Mutating an antibody Fv against a LysM domain protein

An arginine on a helix, flanked in sequence by an aspartate and a glutamate, stood out in this site on a LysM peptidoglycan-binding domain-containing protein from Chloroflexota. All structures and binding effects described here were computed rather than observed.

Target sequence: MSKEAFDRQDHKTSKPKAGATVFKGSHTVKTGETLSQIAQEHYGSPDREKWMAIFEANKEVIGDNPSALKVGQVIRIPKL

Starting Fv: VH: EVQLVESGGGLVKPGGSLRLSCAASGFTFSKYGMSWVRQTPEKRLEWVATISSSGSVTYFPDSVQGRFTISRDNAKNSLYLQMNSLRAEDTAVYYCARDVYTDGRGGDGSWGQGTTVTVSS VL: DIVMTQTPLSLSVTPGQPASISCKSSQSLLFDGIDNYLNWYLQKPGQSPQLLIYLASKRASGVPDRFSGSGSGTDFTLKISRVEAEDVGVYYCLQSLVYPQTFGGGTKVEIK

Numbering is sequential along each chain, rather than by an antibody scheme. Binder residues are marked heavy or light. Each variant was made from the parent sequence, meaning the best design up to that point, and compared with it.

The first variant combined heavy S56D with light Y37F and Y99F. Heavy Ser56 lay against target Leu80, light Tyr37 touched target Arg48 and hydrogen-bonded to Trp51, and light Tyr99 covered target Met52 and Glu56. The predicted outcome for target engagement was a loss. Both phenylalanines kept their packing, but the bond to Trp51 disappeared and the aspartate only grazed Leu80. Either lost contact could have contributed.

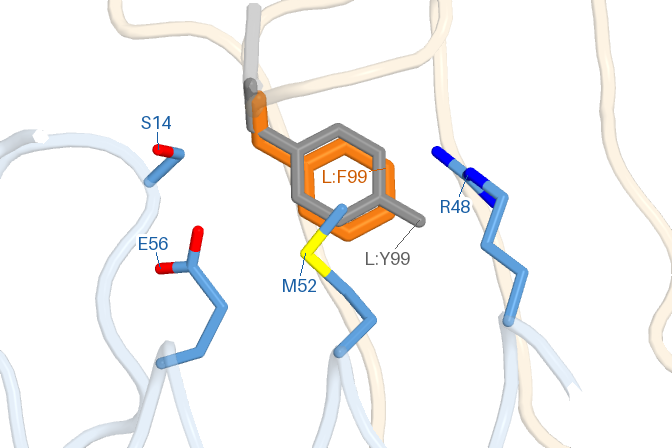
Light Y99F with target Arg48, Met52 and Glu56, showing the old side chain in gray, the new in orange and the target in blue. These views use one predicted model apiece and draw its polar contacts as dashes; the text counts only contacts that most of the models share.

Heavy S52G came with light D32Q and L97S. Heavy Ser52 touched target Glu49, light Asp32 hydrogen-bonded to target Thr34 and Ser67, and light Leu97 rested on target Pro66. Compared with the parent sequence, this variant showed a large loss of predicted affinity. It could not be placed reliably, perhaps because glycine and serine offered less packing surface.

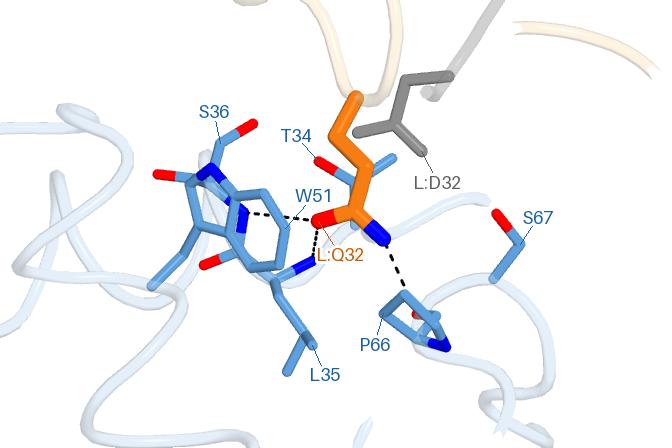
Light D32Q with target Thr34, Pro66 and Ser67.

Heavy G33L and S53A altered two residues that hydrogen-bonded to target Glu49. Judged against the parent sequence, they greatly diminished predicted binding. The leucine merely leaned on Glu49, the alanine made no lasting contact, and heavy Ser52 and Ser56 and light Tyr37 also lost interactions. Nonpolar groups probably served this carboxylate poorly.

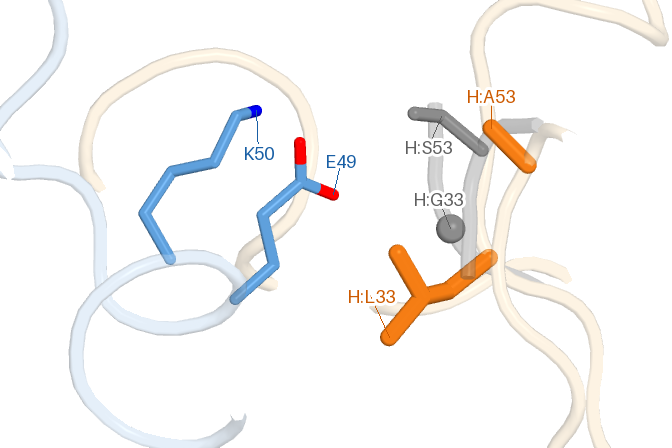
Heavy S53A and G33L with target Glu49 and Lys50.

Heavy T102L replaced a CDR-H3 threonine that brushed target Asp47 and Glu49, while light Y99R replaced the ring over target Met52 and Glu56. The computed outcome was a large loss. No dependable binding mode emerged, though repulsion between the new arginine and target Arg48 was one possible cause.

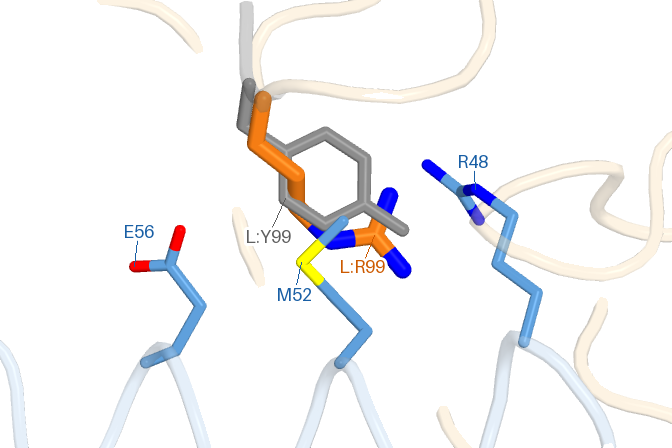
Light Y99R with target Arg48, Met52 and Glu56, the variant laid onto the earlier design's pose.

Light Y37I, S96T and Y99M changed the ring against target Arg48 and Trp51, a serine with a backbone hydrogen bond to Arg48, and the ring over Met52. Relative to the parent sequence, predicted affinity fell steeply. The complex was left uncertain, plausibly because flat aromatic surfaces had been removed from both light loops.

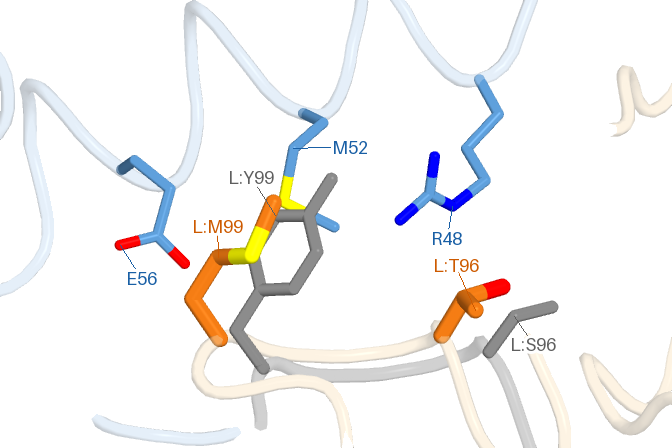
Light Y99M and S96T with target Arg48, Met52 and Glu56.

Heavy G33Y, S56W and D103S affected a backbone hydrogen bond to target Glu49, packing against Leu80, and a backbone hydrogen bond to Asp47, respectively. Together they conferred much weaker modelled binding. No convincing arrangement was found, and large rings replacing small residues may have crowded the interface.

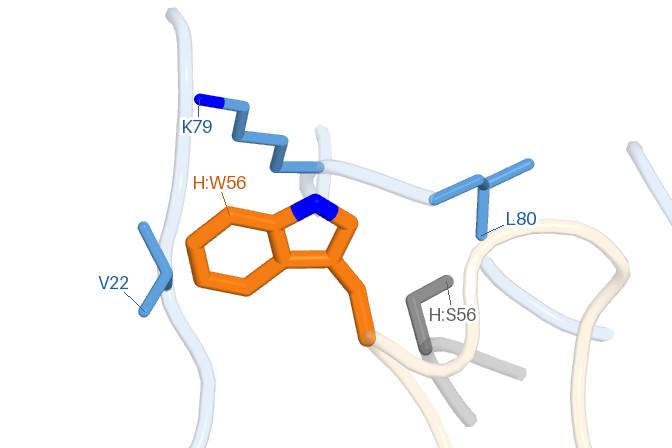
Heavy S56W with target Val22, Lys79 and Leu80.

Heavy Y59R replaced a tyrosine lying against target Glu56, and light L30I a leucine at the fringe of target Ser67. The predicted result was a severe loss. Arginine might have paired with the glutamate, but the model gave no trustworthy complex, so the contacts offered no explanation.

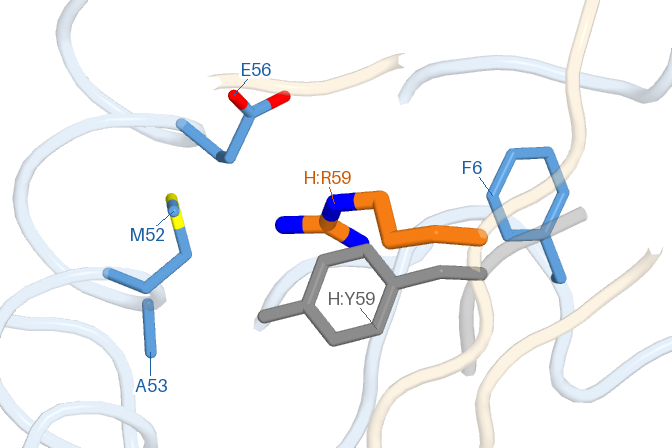
Heavy Y59R with target Met52, Ala53 and Glu56.

Heavy G33N changed the glycine bonded to target Glu49, and light F31W the phenylalanine nestled among target Ser36, Trp51 and Pro66. This variant showed far lower computed affinity than the parent sequence. Its placement was unresolved, and either enlargement may have exceeded the available room.

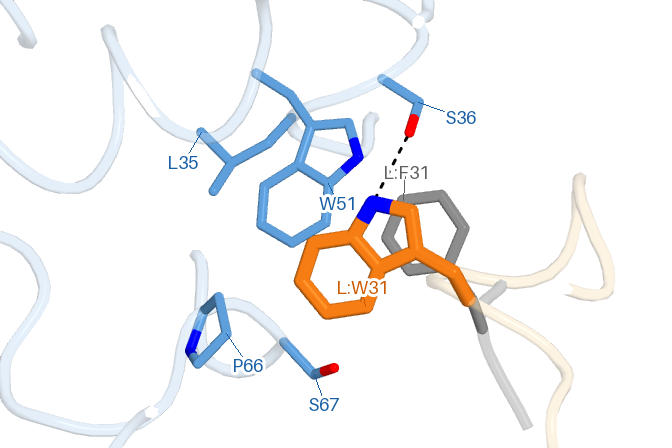
Light F31W with target Ser36, Trp51 and Pro66.

Heavy V100I, at a position without stable target contact, was paired with heavy D103S, whose aspartate made the backbone bond to target Asp47. The pair conferred essentially no change in predicted binding. The isoleucine stayed out of contact, the serine skimmed Asp47, and hydrogen bonds from heavy Gly33 to Glu49 and light Tyr37 to Trp51 vanished. Gains and losses may have cancelled.

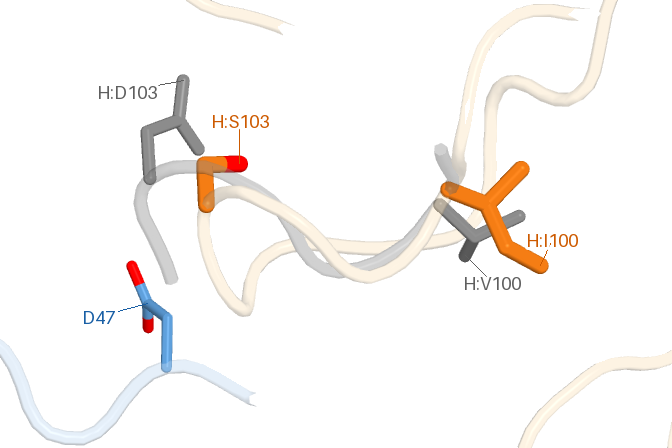
Heavy D103S and V100I with target Asp47.

Heavy D103S was then tried alone, again replacing the aspartate bonded to target Asp47. The predicted outcome was an improvement, and this became the parent sequence. The serine made only glancing contact and heavy Gly33 lost its bond, but light Tyr37 kept its own. Removing a negative charge beside Asp47 probably relieved repulsion, a benefit that V100I had apparently offset.

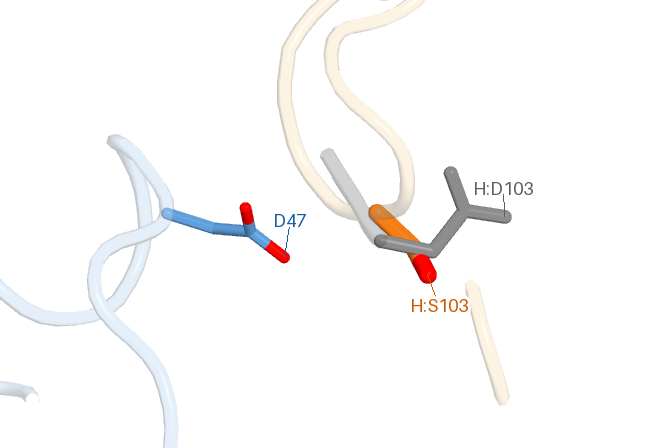
Heavy D103S with target Asp47.

Heavy V57K replaced a CDR-H2 valine that just reached target Leu80. Compared with the parent sequence, the variant lost much of its predicted affinity. The lysine packed against Leu80 and hydrogen-bonded to target Thr21, so the contacts did not explain the result. Nearby target Lys79 may have made a positive charge unwelcome.

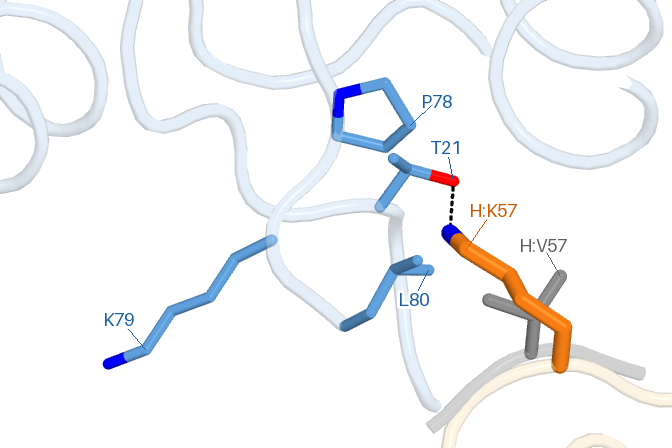
Heavy V57K with target Thr21, Lys79 and Leu80.

Light D32H and L97F changed the aspartate touching target Thr34 and bonded to Ser67, and the leucine on Pro66. Judged against the parent sequence, they sharply diminished modelled binding. With no reliable structure, the cause stayed open, though phenylalanine may have fitted poorly against the proline.

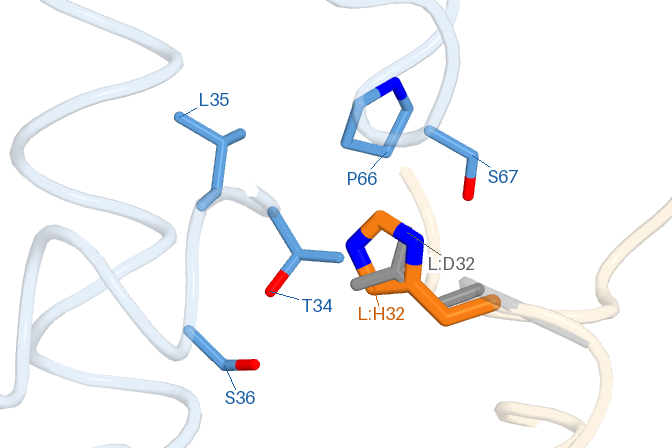
Light D32H with target Thr34, Pro66 and Ser67, the variant laid onto the earlier design's pose.

Heavy Y101N and light Q101E approached target Arg48 from both chains: the tyrosine lay against it and the glutamine scarcely met it. The computed outcome was an improvement, and both mutations were carried forward. The Fv shifted, the asparagine grazed target Asp47, and the glutamate formed a salt bridge with Arg48. That charge pairing was the likeliest reason, although neither mutation was tested alone.

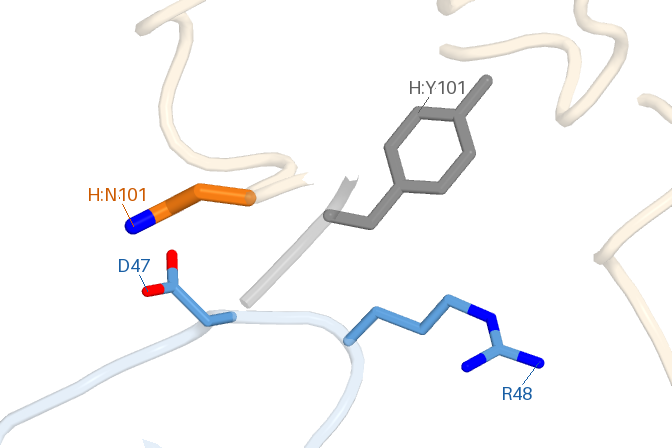
Heavy Y101N with target Asp47 and Arg48.

Heavy Y59Q accompanied light L97V and Y99I. Heavy Tyr59 touched target Glu56, light Leu97 rested on Pro66, and light Tyr99 covered Met52 and Glu56 while now hydrogen-bonding to Arg48. Relative to the parent sequence, predicted affinity dropped heavily. The binder moved, the glutamine and valine made only marginal contacts, and the isoleucine kept the packing without the hydrogen bond. The smaller side chains probably filled the interface less well.

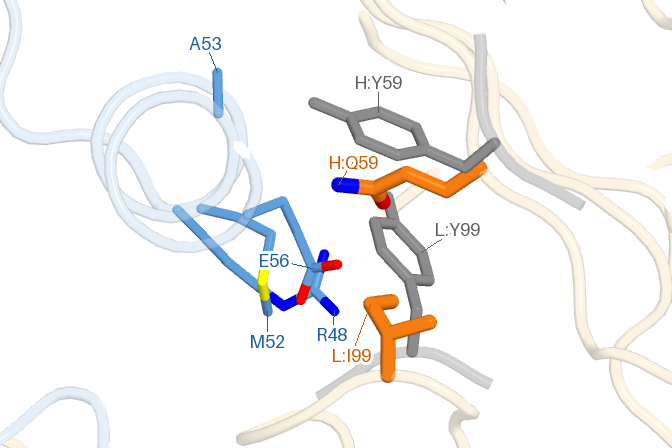
Light Y99I and heavy Y59Q with target Arg48, Met52 and Glu56.

Heavy T102Y was combined with light D32H and S96Q. The threonine brushed target Asp47 and Arg48, the aspartate engaged Thr34 and Ser67, and the serine had a backbone bond to Arg48. The mutations conferred improved predicted binding and entered the parent sequence. In a shifted pose, the tyrosine gained a backbone bond to Asp47, and both it and the glutamine packed against Arg48. The histidine touched target Thr34, Ser67 and Leu69, bonded to the backbones of Leu35 and Pro66, and kept a backbone bond to Ser67. Light Leu30 also bonded to Ser67, while light Tyr99 lost its bond to Arg48. Fuller contact in both regions probably helped, which suggested that L97F, or the different surroundings, accounted for the earlier D32H result.

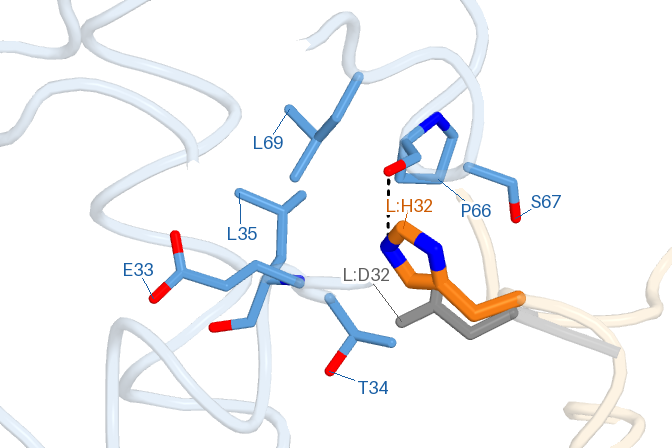
Light D32H with target Leu35, Pro66, Ser67 and Leu69, the old binder laid onto the new pose.

Heavy Y102S and light H32D removed the tyrosine against target Asp47 and Arg48 and the histidine spanning Thr34 to Leu69. The predicted outcome was a loss. The binder shifted, the serine hardly reached Asp47, and the aspartate kept only Thr34 packing and the backbone bond to Ser67. Heavy Gly33, which had regained its bond, lost contact, as did heavy Ser103 and light Leu30. At least one of the two rings therefore seemed to matter.

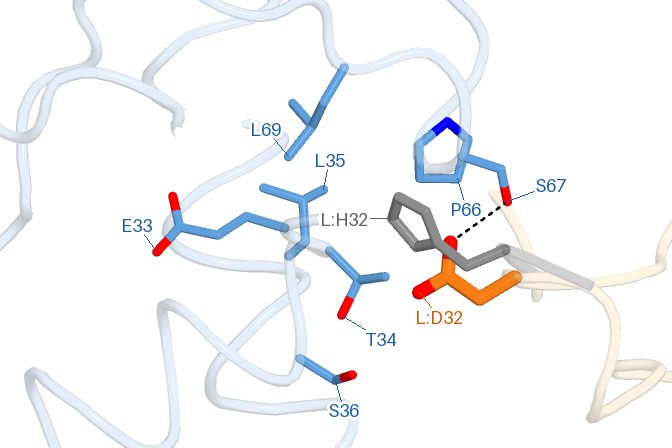
Light H32D with target Thr34, Leu35, Ser67 and Leu69.

The best design overall carried heavy Y101N, T102Y and D103S with light D32H, S96Q and Q101E. It was predicted to bind far better than the starting Fv, with a confidently modelled interface in which heavy Ser103 made a backbone bond to target Asp47.

Final Fv: VH: EVQLVESGGGLVKPGGSLRLSCAASGFTFSKYGMSWVRQTPEKRLEWVATISSSGSVTYFPDSVQGRFTISRDNAKNSLYLQMNSLRAEDTAVYYCARDVNYSGRGGDGSWGQGTTVTVSS VL: DIVMTQTPLSLSVTPGQPASISCKSSQSLLFHGIDNYLNWYLQKPGQSPQLLIYLASKRASGVPDRFSGSGSGTDFTLKISRVEAEDVGVYYCLQQLVYPETFGGGTKVEIK

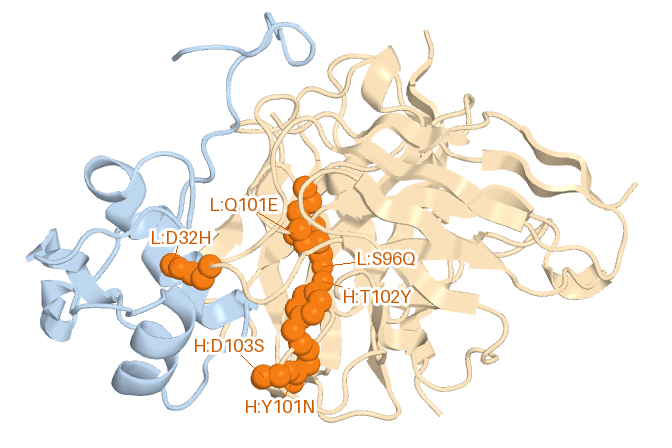
The whole final complex, with the target in pale blue, the binder in pale orange and side chains that differ from the start as orange spheres.

For this target, the predictions favored surrounding Arg48 with an acidic partner, light Glu101, and packing from heavy Tyr102 and light Tyr37 and Gln96. Target Asp47 suited neutral serine at heavy 103, and Glu49 suited small hydrogen-bonding residues at heavy 33 and 53. The target patch of Trp51, Pro66 and Ser67 was best served by light Phe31, His32, Tyr37 and Leu97, and Met52 and Glu56 by tyrosines at light 99 and heavy 59. The predictions argued against an acid at heavy 103 and lysine at heavy 57. They also disfavored enlarging heavy Gly33 or replacing light Leu97 or Tyr99, although those changes were only ever tested alongside others.